Our target is a DUF7674 domain-containing protein from Bradyrhizobium: MGDLHRSIFLKELKDTFPDLTTAINAQHGLLHLEMGVFAGFVQRAITLGNTKDVASCFKLAEKYYRDGNDHLKNAIGVSFIEHLDLRNARWAWELLGSVLKREYLQLVDAGMAKSLPYL

We start from this minibinder of 84 residues: MSEIERLIDELYEAKDRLRELVKEAEAEGRLSPEILEGAQIWNDDLDYKIEEAKKALAEGDDSIVDDTRDFLEDIKRGMEFNLA

The predicted pose of the binder on its target:
């Protein structure tokens, strides 16, 4: 299992969604803030019902959560997954990978993420 | 000197600069836990980029040059903004 790191994640994110580049760069290299930009983009895509963008983002997050170094795993947990609001978006929950579903449910059990009415 | 060799030198210089900036910020009481974590992440990124560049040099693989330059720009801006 390789240790994917921050710079590889950011490159793939910017290559996939070039319009995020300016907002990501404005975080001045701080991973948790850069991840916050990504989380905000995903939440807007969920609100707009953009299933294609949500699916792509969830696949990206799953890849880097599985194969990322400890810094990246932690940022995806506390700065991305914890902040998702999926209460009105069962379709988005269905797109979330199994590893991140488990992480989300653990955060619900810890009182850190919002419980889902449809589960 | 090849471009990859120059980039390896720049990566080591950035690593040294990062160490000095952290030391100065700590001595002056300007090093928050959030900035310290950011610096630790940048240091680990630098280690990865150094190993990647050494492998590319050994293989004669210039494909990483543009990404490494972009990374160095990103890191240097972050260090200047947060630590200088």
């Amino acid at each position: 299992m390789g240790d994917l790191h921050r710079s590889i994640f950011l490159k793939e994110l910017k290559d996939t969604f070039p319009d995020l580049t300016t907002a990501i760069n404005a975080q001045h290299g701080l991973l948790h803030l850069e991840m916050g930009v990504f989380a905000g983009f995903v939440q807007r895509a969920i609100t707009l019902g953009n299933t294609k963008d949500v699916a792509s983002c969830f696949k990206l997050a799953e890849k880097y959560y599985r194969d990322g170094n400890d810094h990246l795993k932690n940022a995806i947990g506390v700065s991305f997954i914890e902040h998702l609001d999926l209460r009105n978006a069962r379709w988005a929950w269905e797109l979330l990978g199994s590893v991140l579903k488990r992480e989300y449910l653990q955060l619900v059990d810890a009182g850190m993420a919002k419980s889902l009415p449809y589960l | 000197m090849s471009e990859i060799e120059r980039l390896i030198d720049e990566l080591y210089e950035a690593k040294d600069r990062l160490r000095e900036l952290v030391k100065e910020a700590e001595a002056e009481g300007r090093l928050s836990p959030e900035i310290l974590e950011g610096a630790q992440i940048w240091n680990d990124d630098l280690d990865y980029k150094i190993e990647e560049a050494k492998k590319a040099l050994a293989e004669g693989d210039d494909s990483i040059v543009d990404d490494t330059r972009d990374f160095l720009e990103d890191i240097k801006r972050g260090m200047e903004f947060n630590l200088a």

The binder's second and third helices lie across a site with both charged and nonpolar surfaces. The target offers Arg6 and Lys11 for salt bridges, Leu30 and Leu31 for packing, and His32, His71 and the loop backbone at His28 and Gly29 for hydrogen bonds. All structures and outcomes here are computed, not measured. Each trial mutates the binder, working from the best design so far and being compared with it.

Trial 1 changes aspartate 45 to tyrosine, tyrosine 48 to histidine, arginine 77 to threonine and phenylalanine 81 to serine. In that order, the originals pair with target Arg6, rest on His5 and Ile8, graze Asn25 and lean on His28. The variant ranks far worse. It has no reliable pose; losing the Arg6 salt bridge is one plausible cause.

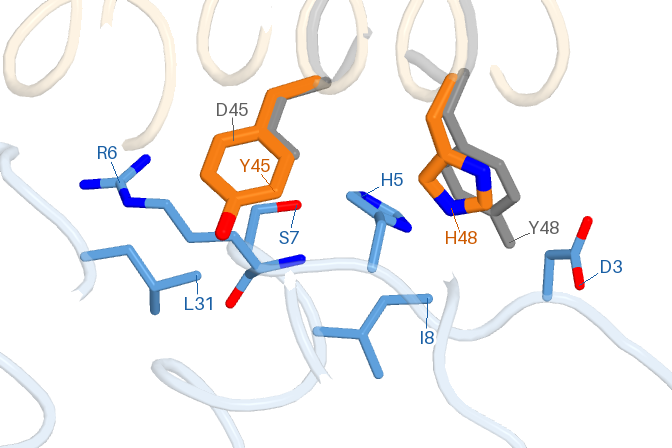
Aspartate 45 to tyrosine and tyrosine 48 to histidine are overlaid on the earlier pose near target His5 and Arg6, with old side chains gray, new ones orange and target residues blue. Dashes in these pictures mark polar contacts in a single prediction; the discussion ignores those that don't recur across predictions.

Trial 2 takes phenylalanine 81 to tyrosine and asparagine 82 to serine. Phe81 touches target His28, while Asn82 hydrogen-bonds to that residue's backbone and contacts target Leu30. The predicted loss is large. Tyr81 keeps its contact, but Ser82 hardly reaches the loop, and is probably too short for the bond.

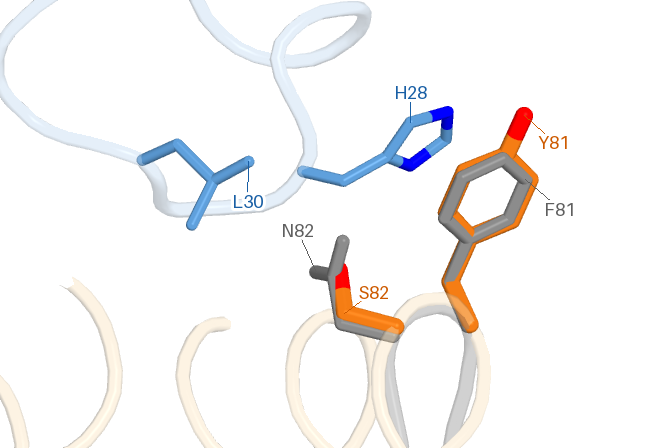
Asparagine 82 to serine and phenylalanine 81 to tyrosine appear beside target His28 and Leu30.

Trial 3 combines aspartate 45 to tryptophan, tyrosine 48 to tryptophan, phenylalanine 71 to threonine and phenylalanine 81 to tyrosine. The old residues cover target His5 through Ile8, plus His28. The calculation strongly disfavors this set. No dependable pose emerges, perhaps because the tryptophans crowd the site while Arg6 loses a charged partner.

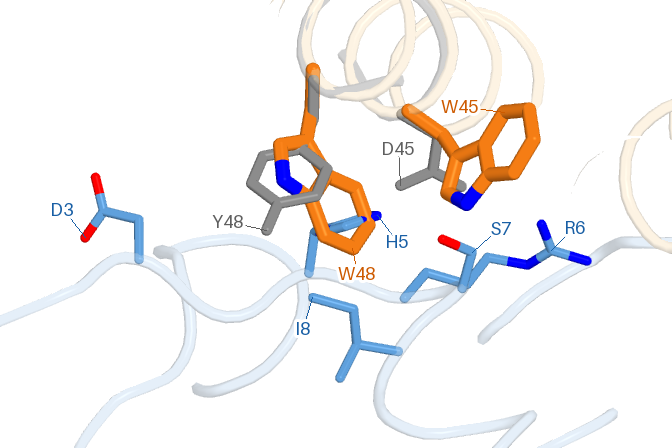
The tryptophans introduced at 45 and 48 are laid onto the earlier pose by target His5, Arg6 and Ile8.

In trial 4 we change isoleucine 35 to valine, where the binder meets target Leu30, and phenylalanine 81 to aspartate, where it meets His28. This ranks much worse. Asp81 gains a hydrogen bond to His28, but Val35 loses steady contact. The new bond may not repay the lost nonpolar packing.

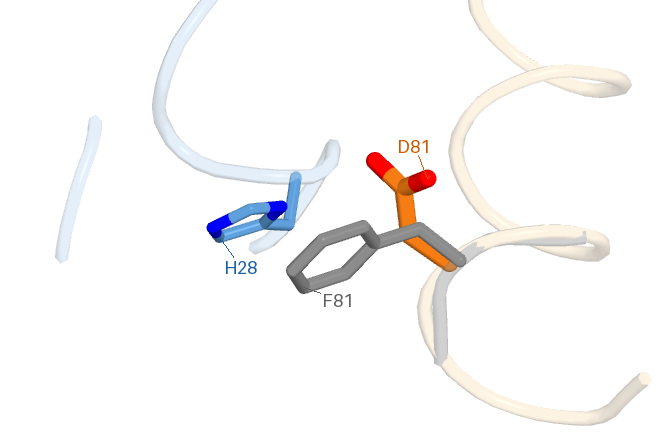
Phenylalanine 81 to aspartate is shown with target His28.

Trial 5 turns aspartate 45 to asparagine and aspartate 67 to glutamine. These acids form salt bridges with target Arg6 and Lys11, respectively. The predicted effect is strongly negative, and the binder cannot be placed with confidence. Amides can still hydrogen-bond but carry no charge, which suggests that charge matters at one or both positions.

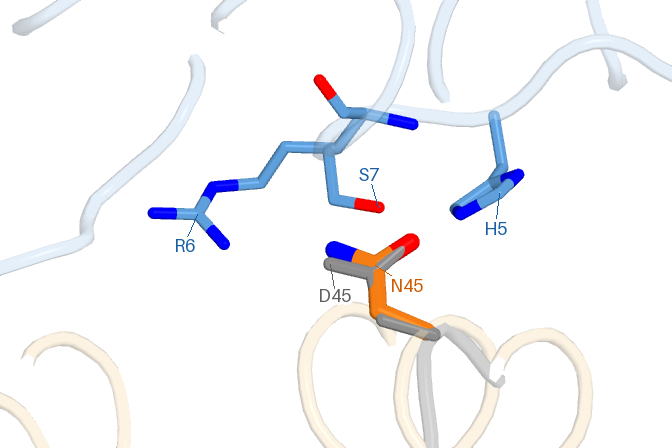
Aspartate 45 to asparagine is superimposed on the earlier pose beside target His5, Arg6 and Ser7.

Trial 6 changes glutamate 34 to methionine and phenylalanine 81 to histidine. Glu34 has no steady partner, and Phe81 lies against target His28. The pair ranks better, and we carry both mutations forward. His81 keeps the contact, while Met34 reaches target Leu30 and Leu33. Covering those leucines is a likely benefit, though neither mutation is tested alone.

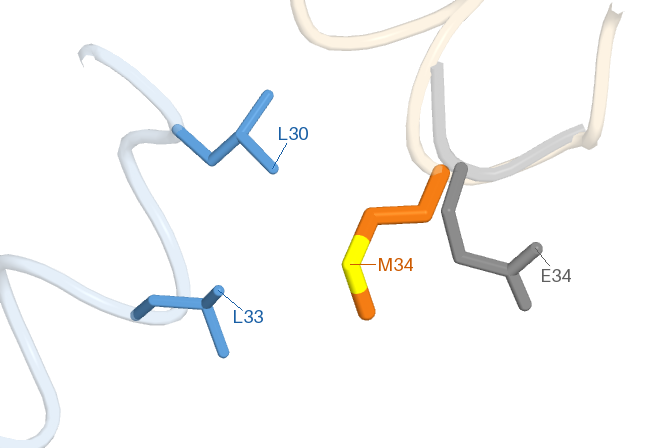
Glutamate 34 to methionine appears with target Leu30 and Leu33.

Trial 7 takes tyrosine 48 to threonine and histidine 81 to leucine, replacing rings that touch target His5 and His28, respectively. We get a large predicted loss. Leu81 still meets His28, but neither Thr48 nor binder Asp45 now holds His5, so uncovering that histidine may contribute.

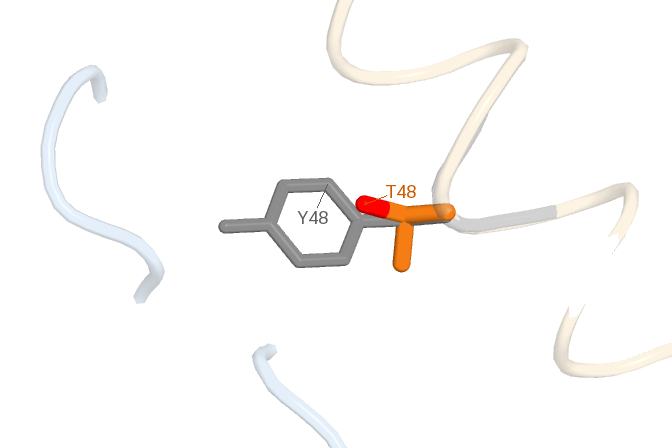
Tyrosine 48 to threonine is shown with the old binder laid onto the new pose.

Trial 8 changes histidine 81 to tyrosine and asparagine 82 to methionine. Both originals engage target His28, the asparagine through a backbone hydrogen bond. The result is heavily disfavored by the calculation. Both replacements touch His28, but methionine has no amide to make that bond, a probable cost. Binder Met34 also loses target Leu33.

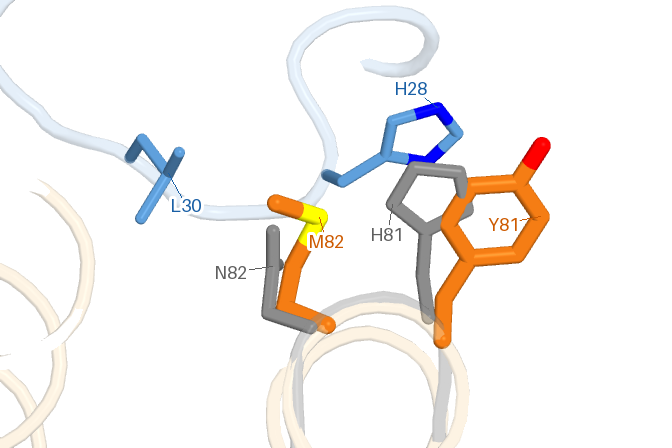
Asparagine 82 to methionine and histidine 81 to tyrosine are drawn near target His28 and Leu30.

Trial 9 brings aspartate 67 to glutamate and asparagine 82 to glutamate. Asp67 pairs with target Lys11, and Asn82 bonds to the target's His28 backbone. These mutations are expected to reduce affinity sharply. Both polar links vanish, although Lys11 and Leu30 are still touched, and binder Met34 leaves its leucines. Keeping the charge at 67 apparently does not guarantee the salt bridge.

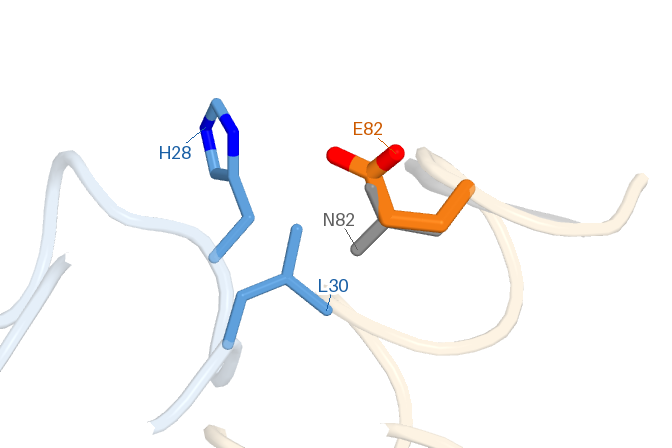
Asparagine 82 to glutamate is seen beside target His28 and Leu30.

Trial 10 changes arginine 19 to alanine, lysine 49 to isoleucine, phenylalanine 71 to methionine and glycine 78 to alanine. Arg19 has no steady target contact, Lys49 brushes target His5 and Ser7, Phe71 rests on Ser7, and Gly78 skims His28. Here we have a predicted gain, and all four join the best design so far.

Ile49 now packs against target His5, Met71 spans Ser7, Ile8 and Lys11, and binder Asp45 gains hydrogen bonds to Ser7. The alanines touch little or nothing, and some packing elsewhere is lost, including that on target Leu33. A closer fit along the Ser7 helix may explain the gain, but the credit belongs to the set.

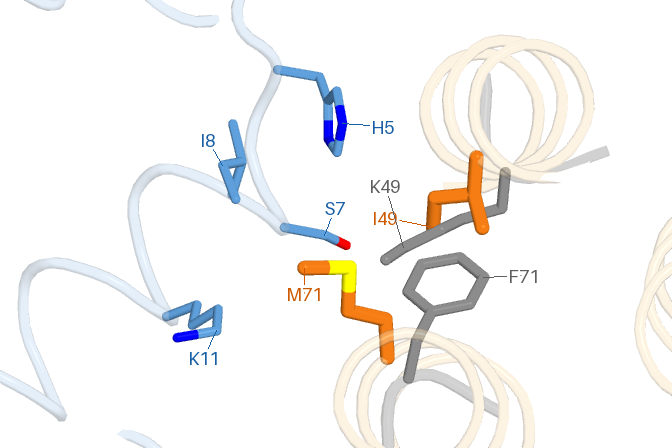
Phenylalanine 71 to methionine and lysine 49 to isoleucine appear with target His5, Ser7, Ile8 and Lys11.

Trial 11 combines isoleucine 41 to lysine, aspartate 44 to histidine, isoleucine 75 to aspartate and histidine 81 to glutamine. Ile41 sits among target Arg6, Leu31 and His71; Asp44 bonds to His71, Ile75 grazes Arg6 and Ser7, and His81 meets His28. The design ranks far worse and has no trustworthy pose. Lysine may be poorly suited to a spot between a leucine and an arginine.

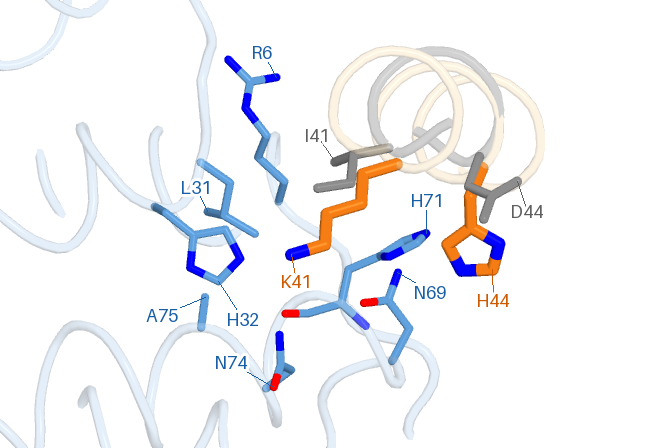
Isoleucine 41 to lysine and aspartate 44 to histidine are overlaid on the earlier pose near target Arg6, Leu31 and His71.

Trial 12 takes tyrosine 48 to lysine, isoleucine 49 to tyrosine, aspartate 74 to tyrosine and isoleucine 75 to alanine. Tyr48 currently contacts target Asp3, His5 and Asn69; Ile49 touches His5, Asp74 pairs with Lys14, and Ile75 makes only glancing contact. The predicted effect is very negative. Tyr74 hydrogen-bonds to target Ile24, Gly29 and Glu34, but the salt bridge goes, and binder Asp44 loses target His71. The new contacts seem not to compensate.

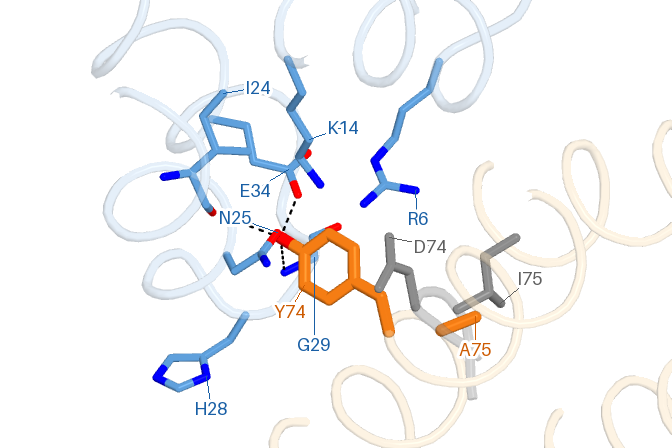
Aspartate 74 to tyrosine and isoleucine 75 to alanine are shown among target Lys14, Ile24, Gly29 and Glu34.

Trial 13 changes methionine 34 to isoleucine, glutamate 37 to histidine, isoleucine 41 to lysine and aspartate 67 to glutamate. Their respective target partners are Leu30, His32, the patch around Leu31, and Lys11. A large predicted loss follows. With the pose uncertain, we can only suspect the positive charge at 41 and the disturbed polar contacts.

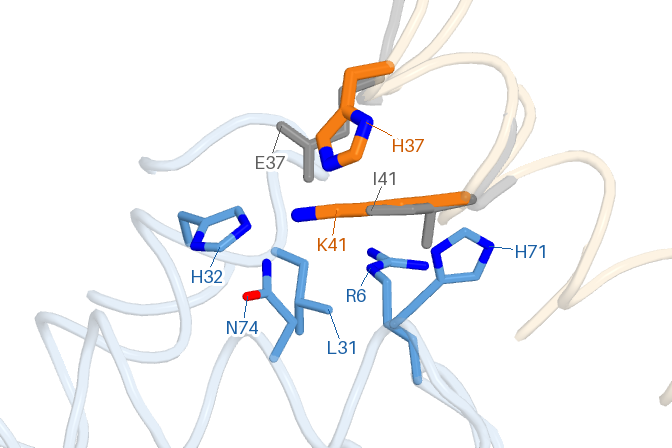
Isoleucine 41 to lysine and glutamate 37 to histidine are placed on the earlier pose by target Arg6, Leu31 and His32.

Trial 14 turns isoleucine 41 to tyrosine and methionine 71 to glutamate. Ile41 contacts target Arg6, Leu31 and His71, and Met71 lies across target Ser7, Ile8 and Lys11. This is strongly disfavored by the calculation. Tyr41 adds a bond to the Leu31 backbone, but binder Asp44 loses target His71, and Glu71 retains only Ser7. The ring may displace its neighbors, while glutamate probably suits Ile8 poorly.

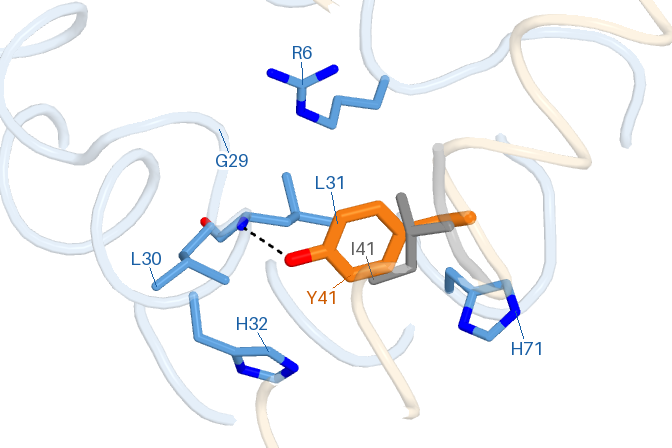
Isoleucine 41 to tyrosine is drawn among target Arg6, Leu30, Leu31 and His71.

Trial 15 brings glycine 38 to leucine, aspartate 45 to asparagine, tyrosine 48 to isoleucine and asparagine 82 to tyrosine. Gly38 just reaches target Leu30, Asp45 holds Arg6 and Ser7, Tyr48 covers the His5 region, and Asn82 bonds to His28. The combination ranks much worse. No clear pose is found; altering two polar anchors together could be responsible.

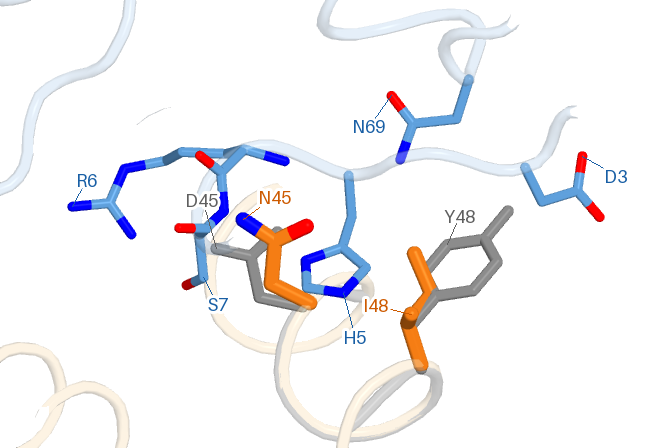
Aspartate 45 to asparagine and tyrosine 48 to isoleucine are overlaid on the earlier pose near target His5, Arg6 and Ser7.

Trial 16 changes tyrosine 48 to asparagine and methionine 71 to tryptophan. Tyr48 touches target Asp3, His5 and Asn69, and Met71 touches Ser7, Ile8 and Lys11. The ranking is about the same, so neither mutation is kept. Asn48 retains only His5, which binder Ile49 releases, while Trp71 keeps methionine's partners and adds His5. Gains and losses may cancel.

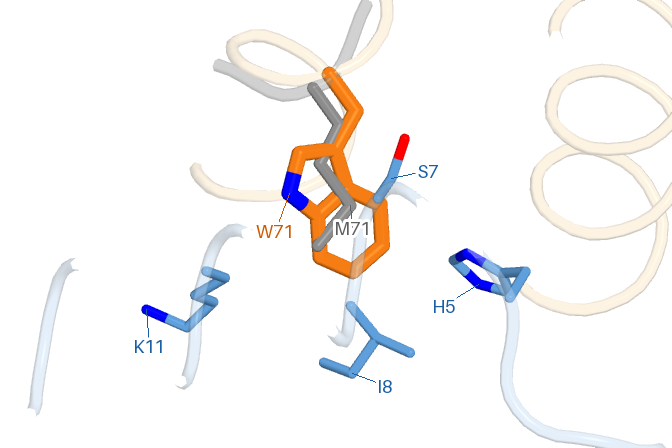
Methionine 71 to tryptophan appears with target His5, Ser7, Ile8 and Lys11.

Trial 17 takes isoleucine 41 to tyrosine and tryptophan 42 to glutamate. Ile41 occupies the target's Leu31 patch, while Trp42 covers Gly29 and Leu30 and bonds to the Gly29 backbone. Affinity is expected to fall steeply. The binder shifts, Tyr41 keeps only target His71, and Glu42 has no steady partner. Binder Met34 and Ile35 leave Leu30 too, suggesting that this nonpolar cluster positions the helix.

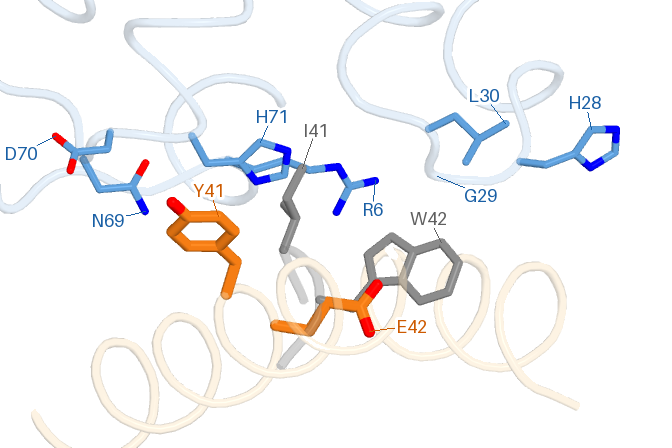
Isoleucine 41 to tyrosine and tryptophan 42 to glutamate are shown with target Gly29, Leu30 and His71.

Trial 18 combines aspartate 45 to tryptophan, tyrosine 48 to tryptophan, isoleucine 49 to tyrosine and asparagine 82 to methionine. Asp45 grips target Arg6 and Ser7, Tyr48 and Ile49 share His5, and Asn82 bonds to His28. The predicted loss is large, leaving no credible pose. Bulky side chains probably cannot substitute for those polar links.

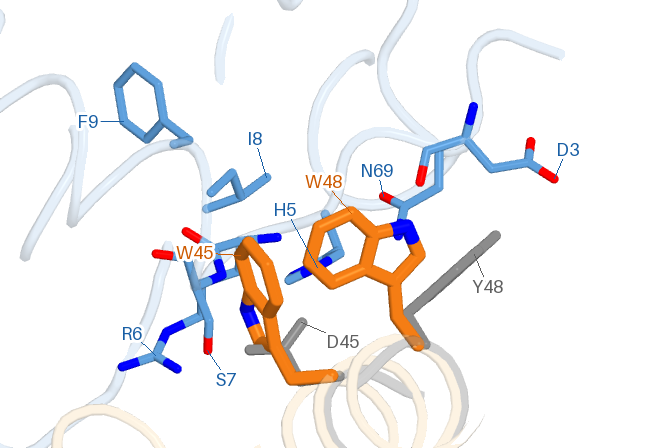
The tryptophans introduced at 45 and 48 are superimposed on the earlier pose near target His5, Arg6 and Ser7.

The best design overall comes from trial 10 and includes the mutations of trial 6. It ranks far better than the start, with a confidently predicted interface: MSEIERLIDELYEAKDRLAELVKEAEAEGRLSPMILEGAQIWNDDLDYIIEEAKKALAEGDDSIVDDTRDMLEDIKRAMEHNLA

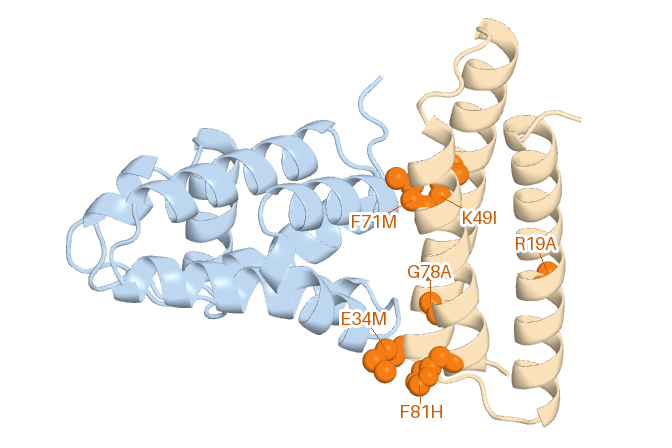
The final complex shows the target in pale blue and the binder in pale orange, with side chains that differ from the start as orange spheres.

So what does this target want? The predictions favor a nonpolar cluster, binder Met34, Ile35, Ile41 and Trp42, over target Leu30 and Leu31. They favor short acids facing its positive charges: Asp45 at target Arg6 and neighboring Ser7, Asp67 at Lys11, and Asp74 at Lys14. Binder Glu37, Asp44 and Asn82 supply hydrogen bonds to target His32, His71 and the His28 backbone, with binder His81 resting against His28. Binder Tyr48 and Ile49 cover target His5, and position 71 appears to suit a large nonpolar side chain reaching target Ile8 and Lys11.

The calculations disfavor designs with lysine or tyrosine at 41, an acid at 42 or 71, no charge at 45, or a replacement for Asn82. Because the mutations always come in groups, these preferences remain inferences. Taken together, the predictions favor adding packing around the existing polar anchors while leaving those anchors in place.